Interviewer: We start with a 78-residue minibinder against ribonuclease 3 from Cyanophyceae.

The target sequence is: MVELIPPRRRALEHLLARLGFRDPALLEQLRWDLLDQALIHPSLDGRRNNDRLELLGDSVLRILVTEFLFQSYPHLSVGELTAIRSDLTSDAYLAELADLHGLDRYLEVGSSSQNDLAGRGRRLADAFEALLGAFYLSWGIYTLPRLHPWLDPYLHRRVEQWFQDPTRRNPKAALQELTQRLWGSLPEYRLVAAQEHPPHFTMEVWGQGRCWGRGEGRSKKAAEMAAAAQAYEHLQSEKT

The starting binder is: MDYSPESKREIIGEEAEIIRERAAKGDALEDVKILVYILAYFGYGIPEEEVRRKLAEAKSAEDLVEYLMEVLKQLLAA

Modelled complex:
């Protein structure tokens, strides 16, 4: 087993403590070289980086999340579970989890990528998954039961937010409620473009003399749903 | 893995700064409470019922920081 230089090893020990992994028996089983590798973005080192660990970690995350949903929400349909799982495994959510734990302080990135704000979320999400891959290669069959107590509380909170978010289920109804509250009037949907081969529609949603959202889809209904979701976000951001 | 009293202080101090930074960014207090729950219960082994009670009482990020400082005192006394 290759040992890390002392400053890097201490940094990784600090990260694990911040994540809450303090049991000495679990820490002794870790492949510390893999934890280091999980925190190396391809922009820094094209030969030793987190790409393959991320691939493995994606699978680990999916089974963790699927087990969690299967056991915790037995009354939801497969369609609902699939939609929620997509959110729980999304780059956006994983980036939030990584950011909450300060993972960006430990992720080593090439200088050209350090200033790429558009790519920051993806890099954090990839590193988070790569850490799960490293845990799996360290703990093997014990990985899932060791990670559930740590991850499931975050997942429960995110699922609660899912059911409280009006735009994820019915964005047109959510927008209608919002515009009635803010303007005392209904949103107006306008068809902007339509194409038949292949089917493609662009809708805008208007109110107060302004366009608040624009959406596309394979049907007018899908485009309206997308436009309403965008308008809802724009209206919420202008309130704040 | 051996965490000296100095290391425990450093870790909890950094956790406190993260909590303050999240609050300053406008994160919902309930989201910040999940972090504290994981650190106290899963990480430091504080009984879950005690952690839940303390979190239910918290009304601000500074209440959460104060709780982490209590946890540190318990760890150093043990």
């Amino acid at each position: 087993m290759v040992e890390l230089i002392p400053p890097r090893r201490r940094a990784l020990e600090h990260l694990l403590a911040r994540l809450g992994f303090r049991d000495p028996a679990l820490l002794e089983q870790l492949r510390w070289d893999l934890l280091d590798q999980a925190l190396i973005h391809p922009s820094l080192d094209g030969r030793r980086n987190n790409d393959r660990l991320e691939l493995l970690g994606d699978s680990v995350l999916r089974i963790l999340v699927t087990e969690f949903l299967f056991q915790s929400y037995p009354h939801l349909s497969v369609g609902e579970l699939t939609a929620i799982r997509s959110d729980l495994t999304s780059d956006a959510y994983l980036a939030e989890l990584a950011d909450l734990h300060g993972l960006d302080r430990y992720l080593e990135v090439g200088s050209s990528s350090q200033n790429d704000l558009a790519g920051r979320g993806r890099r954090l999400a990839d590193a988070f998954e790569a850490l799960l891959g490293a845990f799996y290669l360290s703990w093997g069959i014990y990985t899932l039961p060791r990670l559930h107590p740590w991850l499931d509380p975050y997942l429960h909170r995110r699922v609660e937010q899912w059911f409280q978010d009006p735009t994820r289920r019915n964005p047109k109804a959510a927008l209608q409620e919002l515009t009635q509250r803010l303007w005392g009037s209904l949103p107006e949907y306008r068809l902007v473009a339509a194409q038949e081969h292949p089917p493609h529609f662009t809708m805008e949603v208007w109110g107060q003399g302004r366009c608040w959202g624009r959406g596309e889809g394979r049907s007018k209904k899908a485009a309206e749903m997308a436009a309403a979701a965008q308008a809802y976000e724009h209206l919420q951001s202008e309130k704040t | 893995m051996d965490y000296s009293p100095e290391s425990k202080r450093e870790i909890i101090g950094e956790e406190a700064e993260i909590i303050r930074e999240r609050a300053a960014k406008g994160d919902a207090l309930e989201d910040v409470k999940i972090l504290v729950y994981i650190l106290a219960y899963f990480g430091y082994g504080i009984p879950e019922e005690e952690v839940r009670r303390k979190l239910a009482e918290a009304k601000s990020a500074e209440d959460l920081v104060e709780y982490l400082m209590e946890v540190l005192k318990q760890l150093l006394a043990a």

How does it sit?

Designer: Mainly on two helices. In the first, binder Ile11 rests against target His14 and Ala17, while binder Arg22 and Lys25 form salt bridges with target Asp99. The second lays Ile34, Leu35, Ile38 and Phe42 across a hydrophobic target patch that includes Leu100, Trp150, Pro153 and Tyr154. All structures and binding effects here are computed predictions, not measurements.

Interviewer: Which way does changing binder Ile38 to Trp push binding?

Designer: Downward, in the prediction. Ile38 nestles against target Trp150, Pro153 and Tyr154, and the variant has no reliable pose. The large ring may not fit.

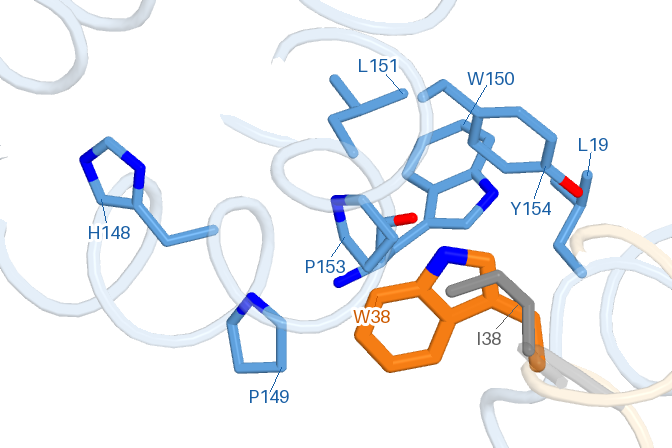
Ile38 to Trp, with the old side chain gray, the new orange, and target residues, including Trp150, Pro153 and Tyr154, blue. Only one of the repeated predictions is pictured each time, with dashes for its possible hydrogen bonds; the text follows the consensus of the predictions, so the two can differ.

Interviewer: What is the expected effect of Ala28 to Trp, Ile34 to Glu and Tyr37 to Ser?

Designer: Diminished binding is expected, with no settled pose. Loop residue Ala28 only grazes the target, but Ile34 and Tyr37 both cover target Pro153. Making them polar could spoil that packing, though the three effects are inseparable.

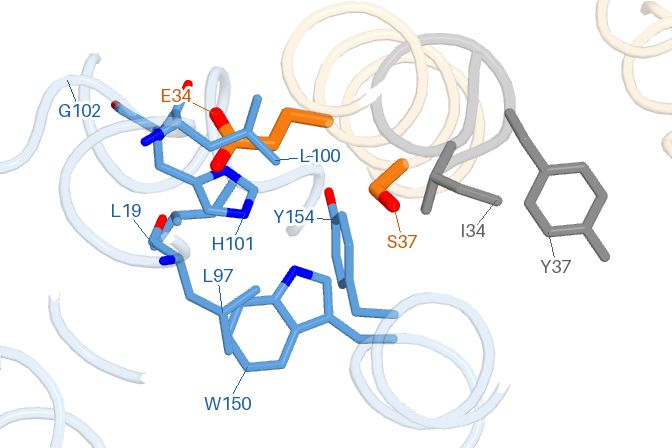
Ile34 to Glu and Tyr37 to Ser, overlaid on the earlier pose, with target Leu100, Trp150 and Tyr154.

Interviewer: Would Val32 to Leu make a stronger or weaker binder?

Designer: Neither; predicted binding is comparable. At this second-helix position, neither side chain keeps steady contact with the target.

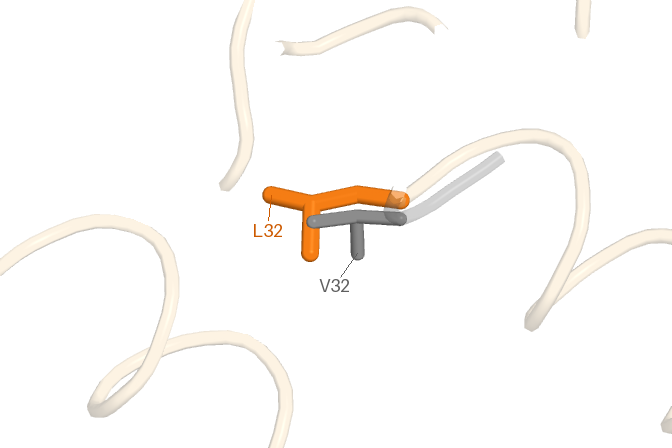
Val32 to Leu, with no target residue close enough to draw.

Interviewer: Would Ile11 to Leu with Arg22 to Trp help the binder engage?

Designer: No, the pair is predicted to hinder engagement, and no dependable pose emerges. Trp cannot keep the salt bridge to target Asp99, and Leu may fit differently against target His14. Either could be responsible.

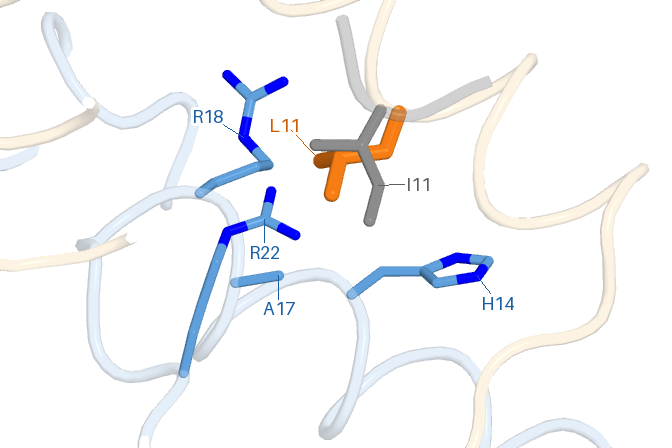
Ile11 to Leu, near target His14, Ala17 and Arg18.

Interviewer: Would Tyr3 to Gln, Tyr37 to Met and Gly43 to Gln improve on the parent sequence?

Designer: No, a predicted setback, with uncertain placement. It removes aromatic rings that lie against target Ala17, Arg22 and Pro153, and adds bulk near target Gly20. Lost packing and crowding are both plausible.

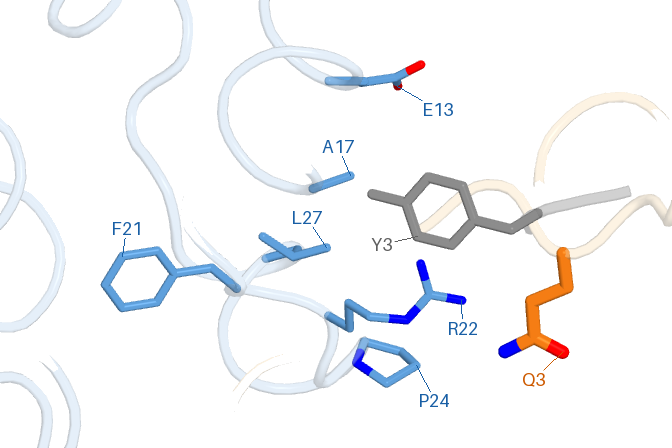
Tyr3 to Gln, overlaid on the earlier pose, near target Ala17 and Arg22.

Interviewer: Is Ile11 to Met with Gly43 to Glu predicted to strengthen or weaken binding?

Designer: Predicted to weaken it, leaving no convincing pose. Gly43 skims target Gly20 and Arg22, so room may be scarce, but neither round that replaces it tests it alone.

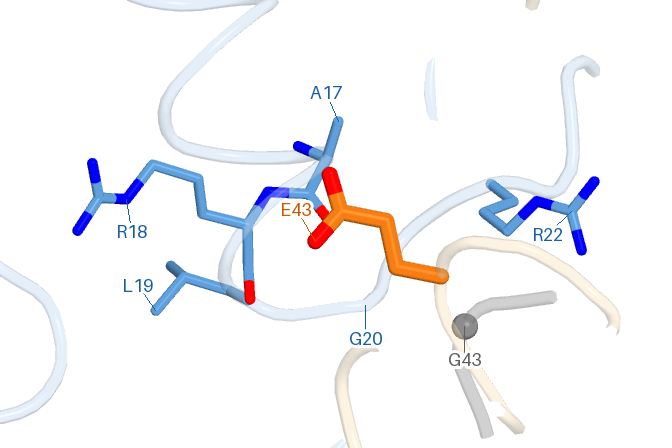
Gly43 to Glu, near target Gly20 and Arg22.

Interviewer: Where does Leu35 to Ile push binding?

Designer: Nowhere; the prediction stays put. Both isomers lean on target Leu100, although some contacts near the binder's amino terminus drop away.

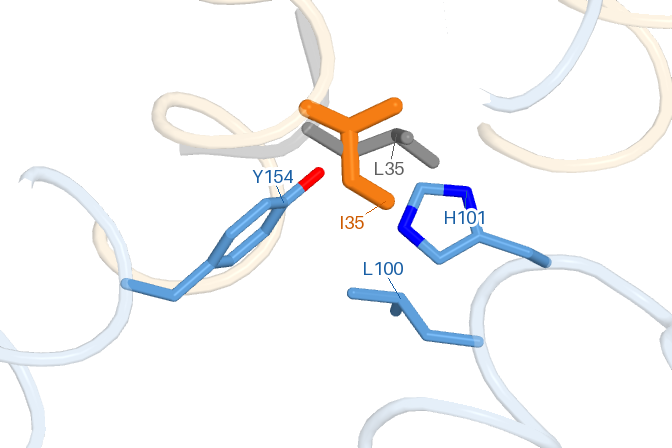
Leu35 to Ile, near target Leu100, His101 and Tyr154.

Interviewer: Briefly, what should Ile18 to Lys do?

Designer: It is expected to diminish binding. This first-helix residue only brushes target Arg18 and Leu100, and the variant lacks a trustworthy pose. A positive charge probably sits poorly between an arginine and a hydrophobic side chain.

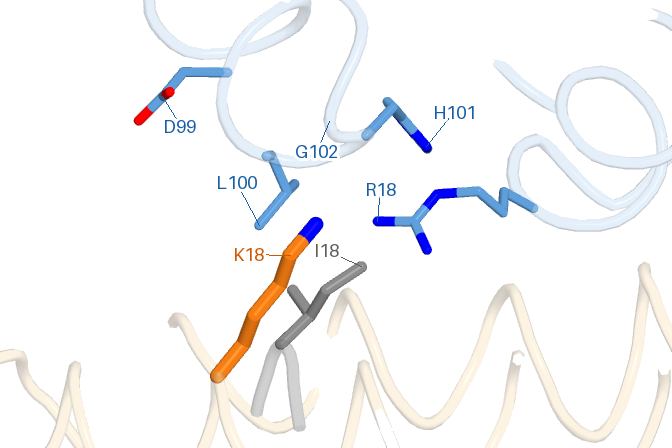
Ile18 to Lys, near target Arg18 and Leu100.

Interviewer: Is the binder stronger or weaker with Leu39 to Ile?

Designer: Comparable, as modelled. Leu39, on the second helix, has only glancing contact with target Ala17, Arg18 and Gly20, so losing it apparently costs little.

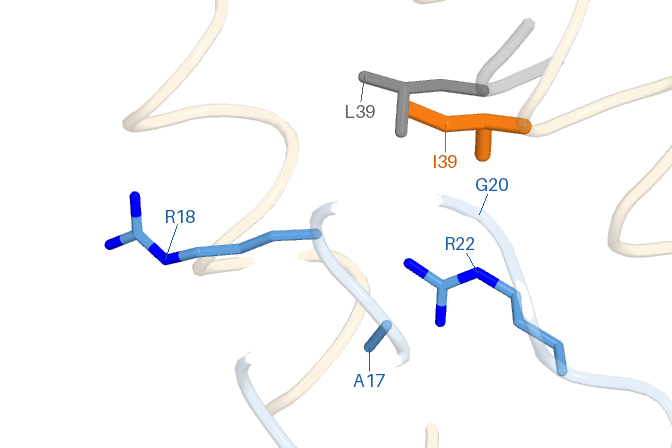
Leu39 to Ile, near target Ala17, Arg18 and Gly20.

Interviewer: Would you expect Ile34 to Leu to help?

Designer: No, predicted engagement seems unaffected. Leu covers the same target residues, Pro153, Tyr154 and Arg157. The starting design remains the parent sequence.

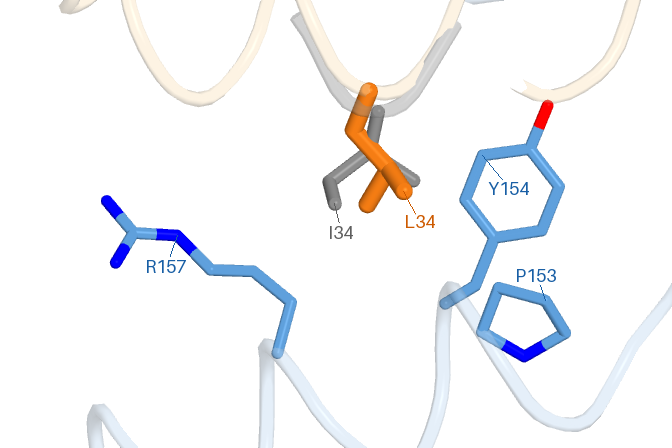
Ile34 to Leu, near target Pro153, Tyr154 and Arg157.

Interviewer: Would changing binder Lys8 to Ile and Arg22 to Gln be an improvement?

Designer: No, it is computed to be a lateral move. Ile8, on the first helix, removes a positive charge near target Arg22. Gln22 still meets target Leu100 but gives up the bridge to Asp99. These effects may cancel.

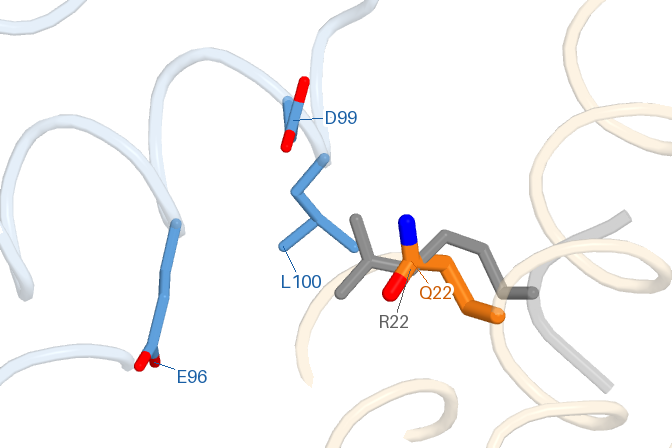
Binder Arg22 to Gln, near target Glu96, Asp99 and Leu100.

Interviewer: Does binder Arg22 to Lys with Asp27 to Phe strengthen or weaken binding?

Designer: It is predicted to strengthen it greatly, and becomes the parent sequence. Lys22 bridges to target Asp104 as well as Asp99 and hydrogen-bonds to the Asp99 backbone, despite target Arg120 nearby. In the loop, Asp27 has no lasting contact, whereas Phe27 lies against target Asp99 and Leu100. Trading a negative charge for a ring plausibly suits this acidic, partly hydrophobic surface, but neither change can take sole credit.

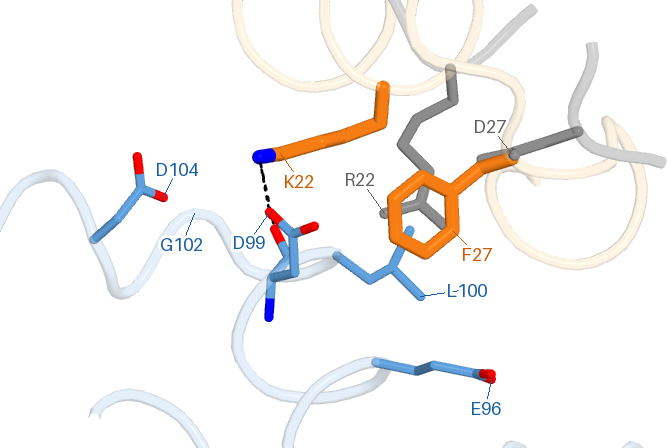
Binder Arg22 to Lys and Asp27 to Phe, near target Asp99, Leu100 and Asp104.

Interviewer: In which direction do Met1 to Ser, Ser7 to Asp and Tyr44 to Phe move binding?

Designer: Upward, by prediction, and all three carry forward. On the first helix, Ser7 hardly reaches target His14, while Asp7 hydrogen-bonds to it and forms a salt bridge with target Arg10. That may outweigh the packing lost at binder positions 1, 37, 42 and 44, though Asp7 is not tested alone.

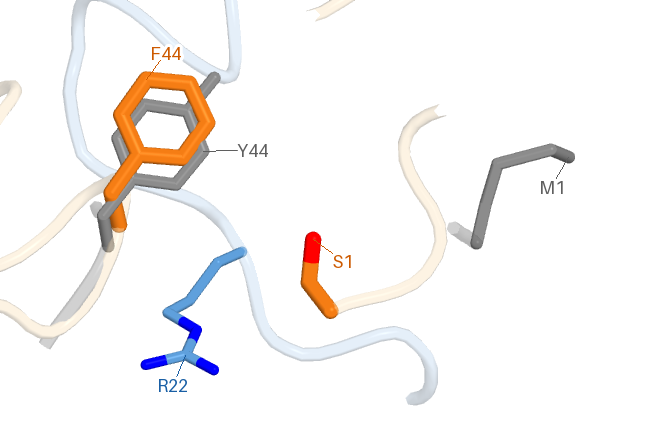
Met1 to Ser and Tyr44 to Phe near target Arg22, with the old binder overlaid on the new pose.

Interviewer: What effect do you expect from Phe42 to Gln?

Designer: It is expected to enhance binding, and joins the parent sequence. Gln42 keeps the packing against target Gly20 and Pro149 and hydrogen-bonds to the Pro149 backbone, while its own backbone bonds to target Arg22. An amide seems to use a polar partner that the Phe ring cannot.

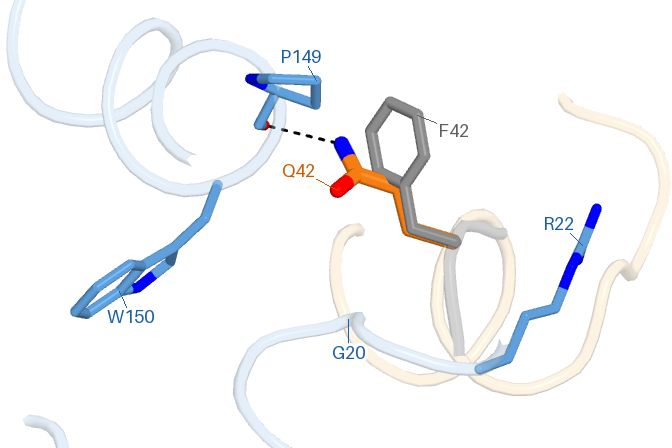
Phe42 to Gln, near target Gly20, Arg22, Pro149 and Trp150.

Interviewer: Would you call an Ile11 to Val variant stronger or weaker?

Designer: Neither; its modelled binding is similar. The shorter side chain still reaches target His14 and Ala17. The parent sequence keeps Ile.

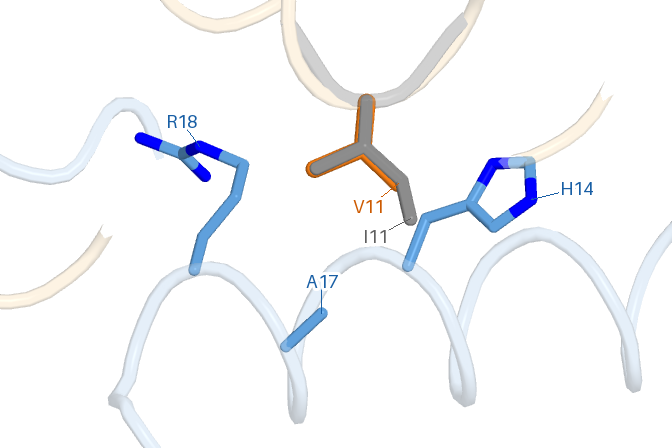
Ile11 to Val, near target His14, Ala17 and Arg18.

Interviewer: Would Ile38 to Asn help engagement?

Designer: No, the prediction is about the same, so Ile stays. In this parent sequence, Ile38 touches target Leu19 and Trp150. Asn loses Leu19 but keeps Trp150 and hydrogen-bonds to its backbone, which may compensate.

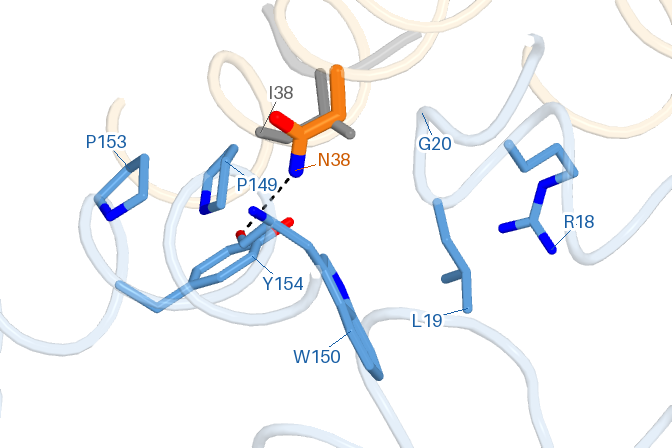
Ile38 to Asn, near target Leu19, Trp150 and Pro153.

Interviewer: Which design ranks best overall?

Designer: The one combining Met1 to Ser, Ser7 to Asp, Arg22 to Lys, Asp27 to Phe, Phe42 to Gln and Tyr44 to Phe. Its interface is confidently modelled, and its predicted binding is far better than the start's.

Its sequence is: SDYSPEDKREIIGEEAEIIREKAAKGFALEDVKILVYILAYQGFGIPEEEVRRKLAEAKSAEDLVEYLMEVLKQLLAA

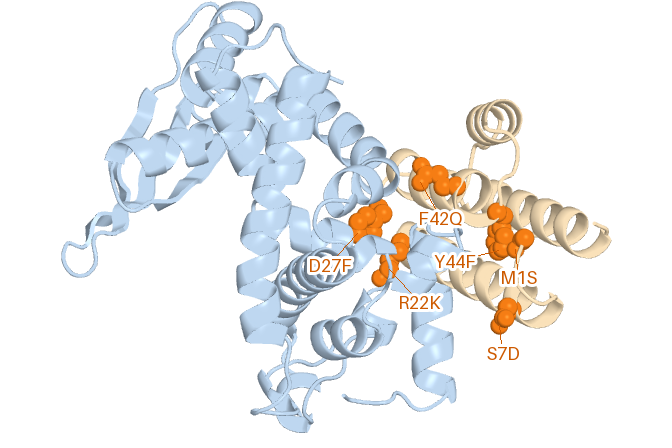
The final complex, with the target pale blue, the binder pale orange and side chains that differ from the start as orange spheres.

Interviewer: What does this target want from a binder?

Designer: The predictions favor hydrophobic packing bordered by matching charges. Aliphatic side chains at binder positions 11, 34, 35 and 38 supply the packing, with Val tolerated at 11, Leu or Ile at 34 and 35, and even Asn at 38. Acidic binder residues 7, 15 and 31 pair with target Arg10, Arg18 and Arg157. Around target Asp99, Leu100 and Asp104, the favored combination is binder Lys22 with Phe27, and at binder position 42, Gln is preferred to Phe.

The predictions disfavor Trp at binder position 38 and Lys at 18. Less certainly, since the changes come in groups, they argue against Trp at 22, making both 34 and 37 polar, and adding a long side chain at 43.